# Mutations in a minibinder against a Paenibacillaceae glyoxalase-family protein

An arginine stands out from the strands of this binding site, with aromatic and aliphatic side chains on one side and a small polar turn on the other. The target is a glyoxalase/fosfomycin resistance/dioxygenase domain-containing protein from Paenibacillaceae, and the binder is a helical design of 76 residues. All structures and binding effects described here are model predictions, not experimental findings.

Target sequence: MSEQQSKINSPISGGVPAVFVHVKDLKLSIQWYSHLLGLSATDTNPSTFYIFRLENGANIFLVQSNEVTPSPHVLFSLPTPNLEQALQFFEQNLIEIVKEDEETIHFKDPDGNIVMACNI

Starting binder sequence: MTRAERRAKLRREMRRNPDFYMRQFLFIKRIIRALGLSEEDMAEENREEFEDMEEILRELKGEEFEEKLRRVERRQ

Structure prediction before any mutation:
Amino acid sequence: MSEQQSKINSPISGGVPAVFVHVKDLKLSIQWYSHLLGLSATDTNPSTFYIFRLENGANIFLVQSNEVTPSPHVLFSLPTPNLEQALQFFEQNLIEIVKEDEETIHFKDPDGNIVMACNI
Amino acid sequence: MTRAERRAKLRREMRRNPDFYMRQFLFIKRIIRALGLSEEDMAEENREEFEDMEEILRELKGEEFEEKLRRVERRQ
Repeated sequence: MSEQQSKINSPISGGVPAVFVHVKDLKLSIQWYSHLLGLSATDTNPSTFYIFRLENGANIFLVQSNEVTPSPHVLFSLPTPNLEQALQFFEQNLIEIVKEDEETIHFKDPDGNIVMACNI
Repeated sequence: MTRAERRAKLRREMRRNPDFYMRQFLFIKRIIRALGLSEEDMAEENREEFEDMEEILRELKGEEFEEKLRRVERRQ
């Protein structure tokens, strides 16, 4: 049974090693995402991109862009062990919440990129 | 934290899983190049950490790391 569900031979593997987030103000976004992730970040100059190395080995690349046109759809997700605490955090820090339900909270970064906090 | 404190913490973490950090470091180098970005344009904190990771990987992996690093740098 499980062997009949074996992967088709493909040179592409599962896993998402990086997400790329375009931002207008890199310094502001570094601070914002550092605070979101519970990390300390020092002010840095000069720069055009910044990399957050996440605990699971994935990366968030913040890439400075002159124009950012955020999608109305979720760009990527981040885990939270406690959605109720996440909701309080977003409200206390005036983070714009787009949508929420029992399993997710959709919120905006400073450029309007939509991120999903999910309990996994 | 100071850079020295971050480096000490990083060294402790990397000693526990040197292969994971070697793959992470080399991956990041390849992606920066693939996107047409330059390591010179990394935020200062990232650049400092990346420099420290490189030094630590030389300590932990030696020639294996040097060979893999040369392949990444020579590909361009």

At the start, binder helix 2 lies across the target's strands, the following loop runs beside target T48 and F49, and helix 3 meets target Y50, I51 and the arginine, R53. Mutations are always in the binder, and each variant is made from the running best and compared with it.

Variant 1. Applied to the starting binder, I28N with N46T is predicted to be detrimental to binding. Binder I28 packs on target R53, whereas asparagine shifts to target I51 and F61 and hydrogen-bonds to target N59. Binder Q24 loses its own bond to N59, which suggests competition for that partner. At 46, threonine keeps the bond to the target I51 backbone but leaves target Y50.

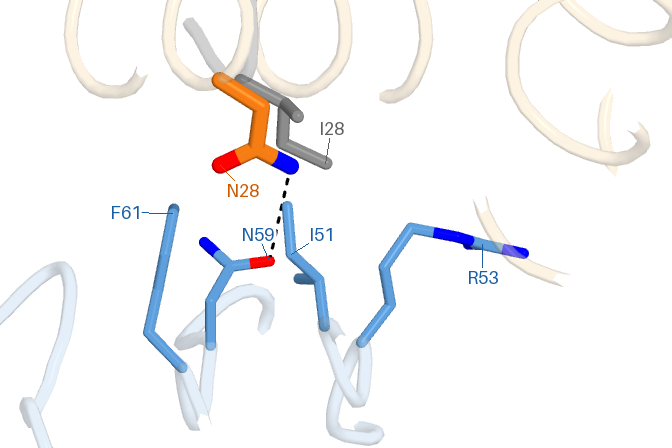
I28N beside target I51, R53, N59 and F61, with the old side chain gray, the new one orange and target residues blue. Each close-up shows one of several predicted models, with close polar atoms joined by dashes; a bond that most other predictions lack is treated as absent in the text.

Variant 2. According to the prediction, Q24H with L37F makes the binder no better or worse at holding the target. Histidine rests on target R53, giving up glutamine's contact with target G57 and bond to N59. Phenylalanine extends the loop's packing from target F49 to T48 and V63. A loss and a gain may cancel, and neither mutation is kept.

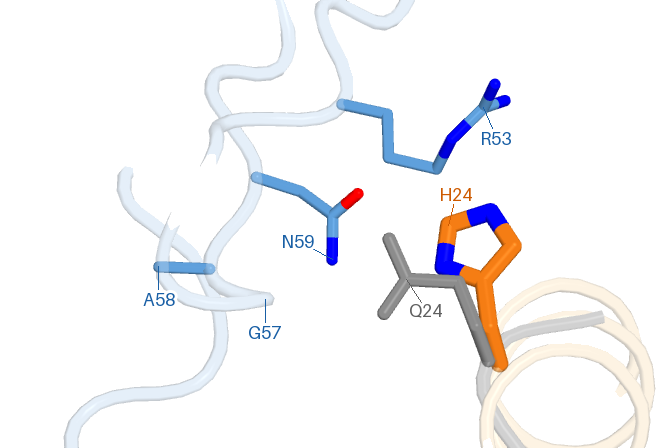
Q24H near target R53, G57, A58 and N59.

Variant 3. With L37R and N46L, the binder is predicted to grip the target worse. No reliable pose emerges, so the new contacts are unknown. Arginine puts a charge where leucine lay against target F49, and leucine at 46 lacks the amide that bonded to the target I51 backbone. Either could contribute.

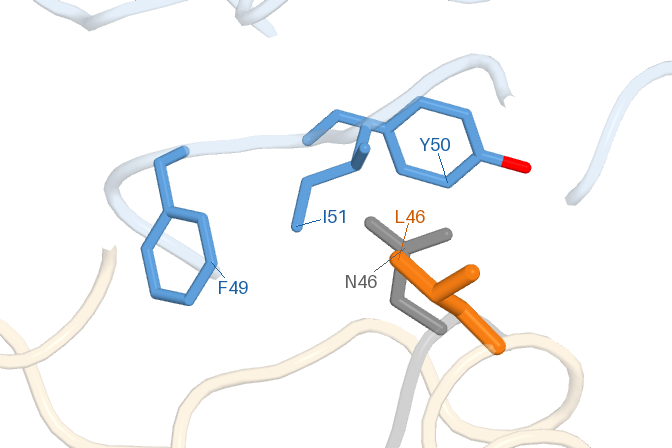
N46L near target F49, Y50 and I51.

Variant 4. If L35M and E45A are applied, predicted binding goes up. Methionine packs on target F20 as leucine did. Alanine gives up hydrogen bonds to target T42 and Y50, so these appear dispensable. Elsewhere, binder Q24 gains a bond to target R53 and binder I28 reaches target N59. The benefit cannot be assigned to either mutation, and both enter the running best.

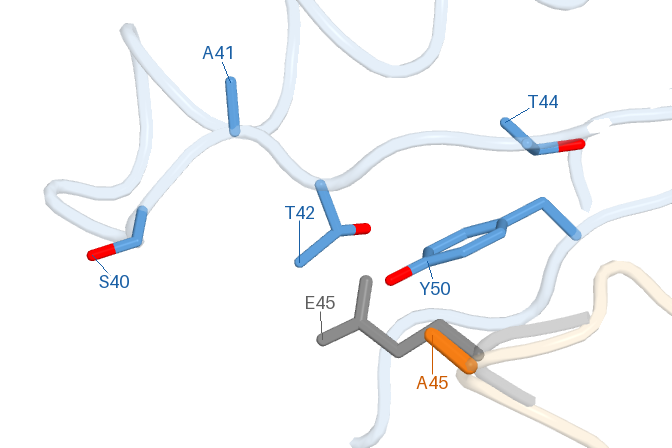
E45A near target T42, T44 and Y50.

Variant 5. The F20M variant is expected to gain affinity for the target. Both side chains pack on the turn at target N56 and G57, but with methionine present, binder Q24 also reaches G57 and bonds to the target A58 backbone. A flexible, unbranched chain may let the helix settle more closely here, even though the binder loop loses backbone bonds to target T48 and F49. F20M is carried forward.

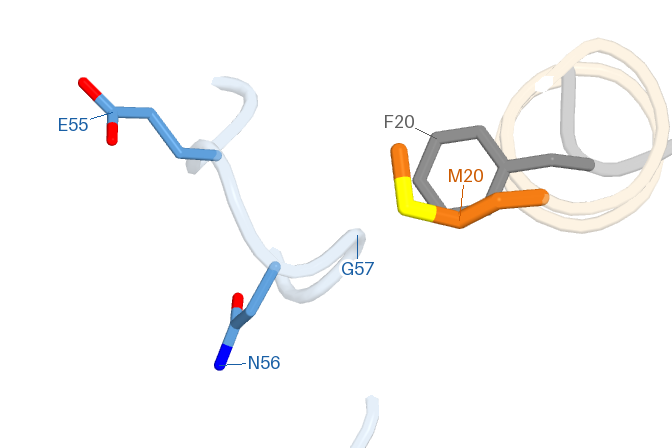
F20M beside target E55, N56 and G57.

Variant 6. Applied to the running best, Q24N with K29L is predicted to be strongly detrimental. Binder Q24 now hydrogen-bonds to target R53 and N59 and to the backbone of G57 and A58. Asparagine has the same amide on a shorter chain and keeps only the N59 bond. Binder position 29 has no lasting target contact in either form, so lost reach at 24 is the likelier cause.

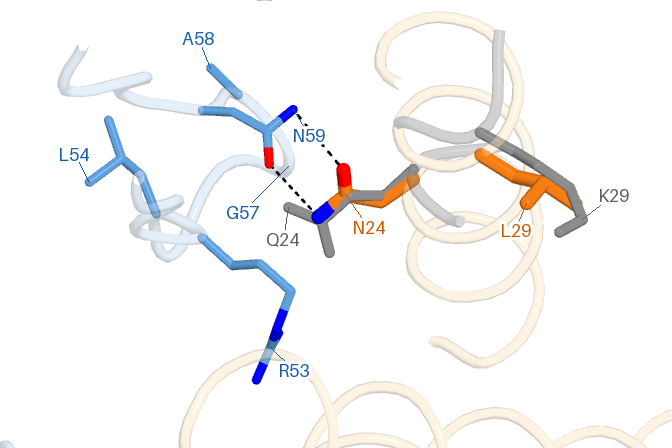
Q24N and K29L, with target R53, G57, A58 and N59.

Variant 7. According to the prediction, M20R with Q24F makes the binder far worse at holding the target. Arginine only grazes the turn that methionine packed on. Phenylalanine lies against target R53 but has no polar group to replace glutamine's hydrogen bonds. Binder F27 also loses target A18, and binder I28 loses target R53 and N59.

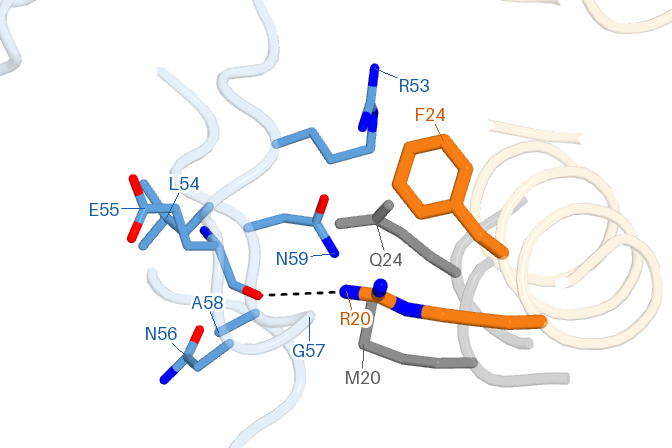
Q24F and M20R, with target R53, E55, N56, G57 and N59.

Variant 8. With M20I and I28T, the modelled grip is much weaker. Isoleucine, branched near the backbone, scarcely reaches target G57. Threonine bonds to target N59 but gives up the packing of binder I28 on target I51, R53 and N59. Both positions lose nonpolar contact, and the backbone bonds regained by the binder loop evidently do not compensate.

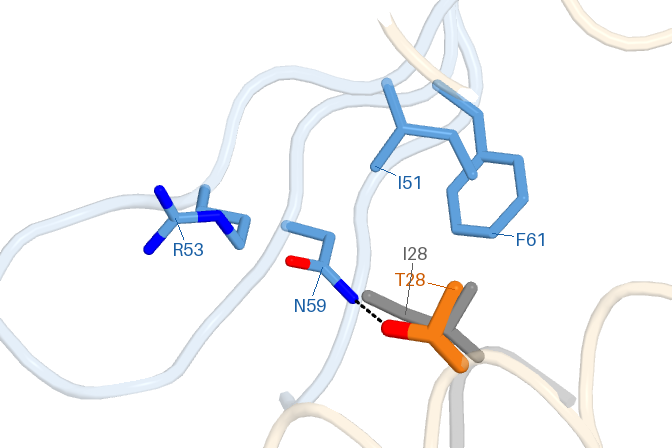
I28T near target I51, R53, N59 and F61.

Variant 9. If E13D and M20T are applied, predicted binding goes down. Binder position 13, in helix 1, makes no stable target contact with either acid. Threonine at 20 leaves target N56 and only brushes G57, which suggests that a short, branched side chain cannot span the gap to the turn.

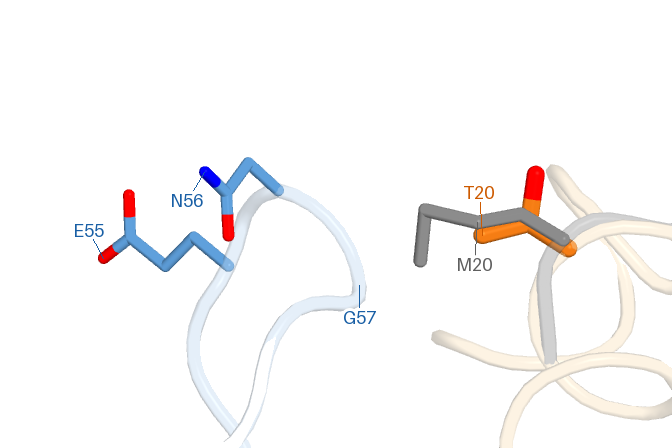
M20T near target E55, N56 and G57.

Variant 10. The variant with F27I and M53Q is expected to lose affinity. The ring of binder F27 covers target P17 and A18, while isoleucine reaches only P17. Glutamine at binder position 53 still packs on target R53. Binder M20 loses target N56 and binder Q24 loses its bond to R53, so the smaller residue at 27 may unsettle helix 2, although it is not tested alone.

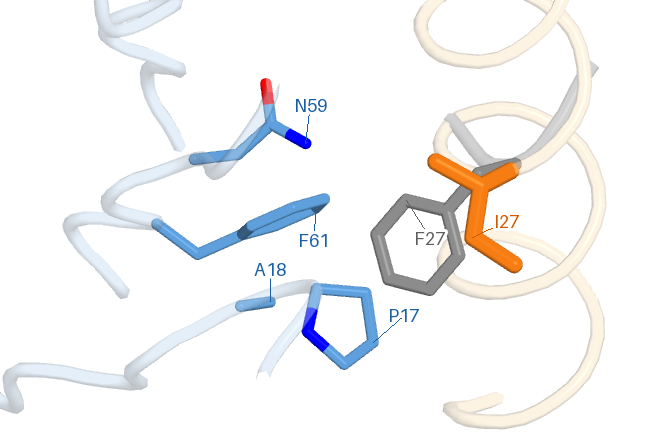
F27I near target P17, A18, N59 and F61.

Variant 11. Applied together, Q24K and R47E are predicted to be highly detrimental to binding. Lysine makes none of glutamine's hydrogen bonds and barely meets target G57, and binder M20 comes off the turn. Lysine cannot accept a hydrogen bond, and its charge probably sits poorly beside target R53. Binder position 47 has no persistent target contact before or after.

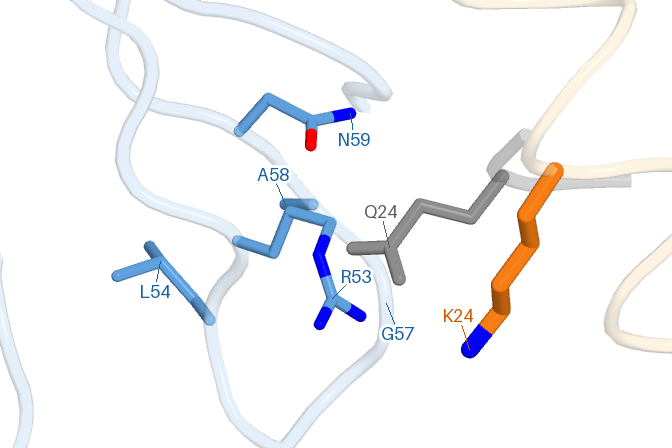
Q24K near target R53, G57, A58 and N59.

Variant 12. According to the prediction, Q24W with E49V makes the binder worse at holding the target. Tryptophan packs on target R53 and bonds to N59, but the bonds to R53 and the turn's backbone disappear, as does the packing of binder M20. Valine removes the salt bridge from binder E49 to target R53. Either loss could account for the result.

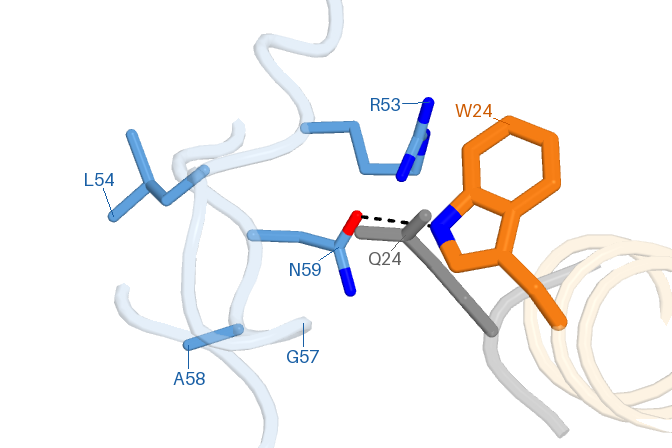
Q24W near target R53, G57, A58 and N59.

Variant 13. With L37F and N46Q, the binder is predicted to grip the target better. Phenylalanine adds target T48 to the contact with F49. Glutamine preserves asparagine's packing on target Y50 and I51 and its bond to the I51 backbone, while binder F27 and M35 gain target F61. The broader nonpolar contact plausibly helps, this time with binder Q24 intact. Both mutations are carried forward.

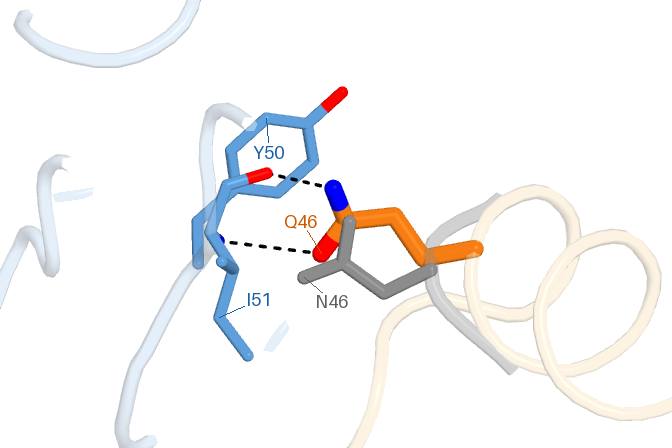
N46Q beside target Y50 and I51.

Variant 14. If Q24F and D41R are applied, predicted binding falls sharply. The complex has no dependable pose from which to read contacts. Binder D41 only skims target P46, T48 and F49 in the running best, whereas phenylalanine at 24 again removes a well-connected amide. That is the more probable cause, though the charge reversal may add to it.

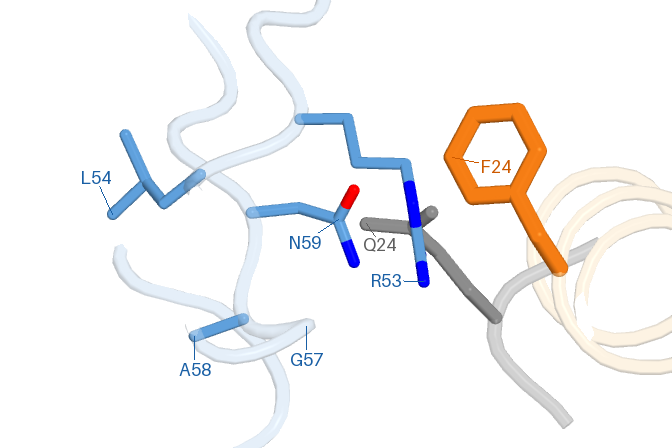
Q24F near target R53, G57, A58 and N59.

Variant 15. The variant with I31T and F50M is expected to gain affinity. Threonine packs on target F20 and F61 just as isoleucine did, binder position 50 has no steady contact in either form, and binder M35 loses target F61. These contacts do not explain the gain. Both mutations enter the running best.

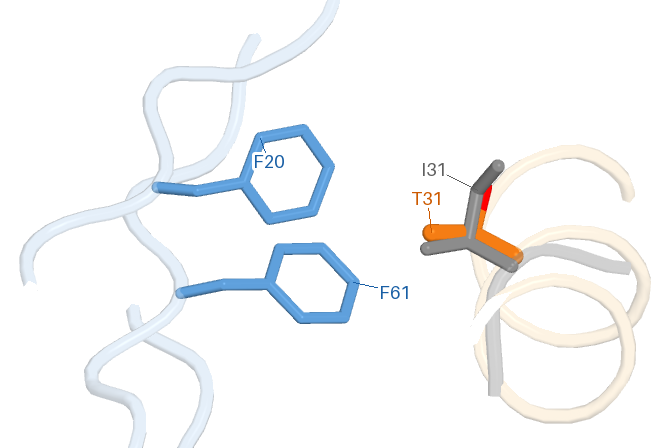
I31T beside target F20 and F61.

Variant 16. Applied to this binder, Y21E with Q46T is predicted to be strongly detrimental. Glutamate forms a salt bridge to target R53, which tyrosine hardly touched, but binder M20 leaves the turn and binder Q24 loses the target A58 backbone. Threonine packs on target I51 while giving up Y50 and the I51 backbone bond. The new salt bridge apparently cannot offset these losses.

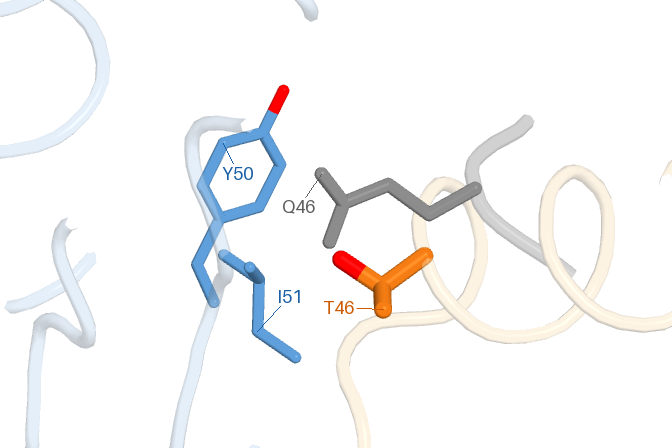
Q46T near target Y50 and I51.

Variant 17. According to the prediction, Q24N with R47G makes the binder far worse at holding the target. As in variant 6, asparagine retains only the bond to target N59, and the repeat with a different partner mutation points to position 24. Glycine at 47 removes no steady target contact, but it may loosen helix 3, and binder A43 loses target Y50.

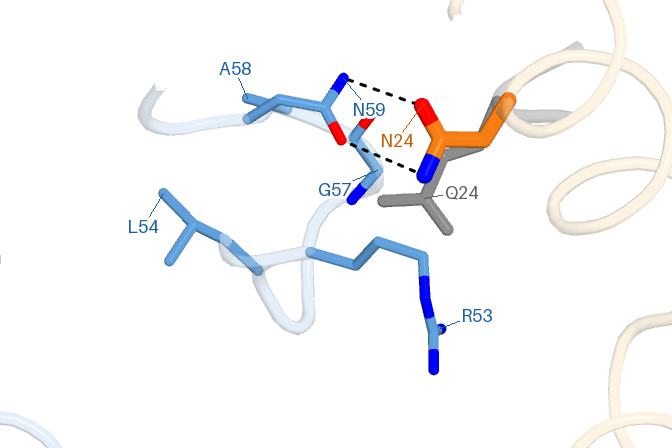
Q24N near target R53, G57, A58 and N59.

The best design overall is variant 15, which carries F20M, I31T, L35M, L37F, E45A, N46Q and F50M. It is predicted to bind far better than the starting design, and its interface is modelled with confidence.

Final binder sequence: MTRAERRAKLRREMRRNPDMYMRQFLFIKRTIRAMGFSEEDMAEAQREEMEDMEEILRELKGEEFEEKLRRVERRQ

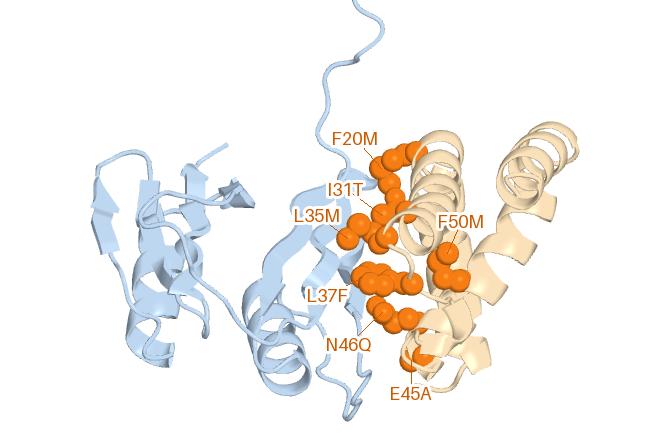
The final complex, with the target pale blue, the binder pale orange and side chains that differ from the start as orange spheres.

The predictions favor glutamine at binder position 24, where its amide reaches target R53, N59 and the backbone of G57 and A58. Histidine appears only in an early, neutral pair, and every variant with a shorter, cationic or large aromatic replacement fares worse. Methionine is preferred at binder position 20, against target N56 and G57, and is the only gain traced to a single mutation. Arginine and branched residues barely reach that turn.

The remaining preferences come from paired mutations or unchanged contacts and are less certain. The models favor an aromatic ring at binder 27 over target P17 and A18, and isoleucine at binder 28 against target I51 and R53. Binder T31 and M35 cover target F20, while binder I32, F37 and M42 cover target F49. On helix 3, an amide at binder 46 suits target Y50 and the I51 backbone, and binder E49 and M53 meet target R53. The predictions argue against a charge at binder 37, threonine or leucine at 46, and new polar contacts at 21 or 28 that cost helix 2 its existing fit.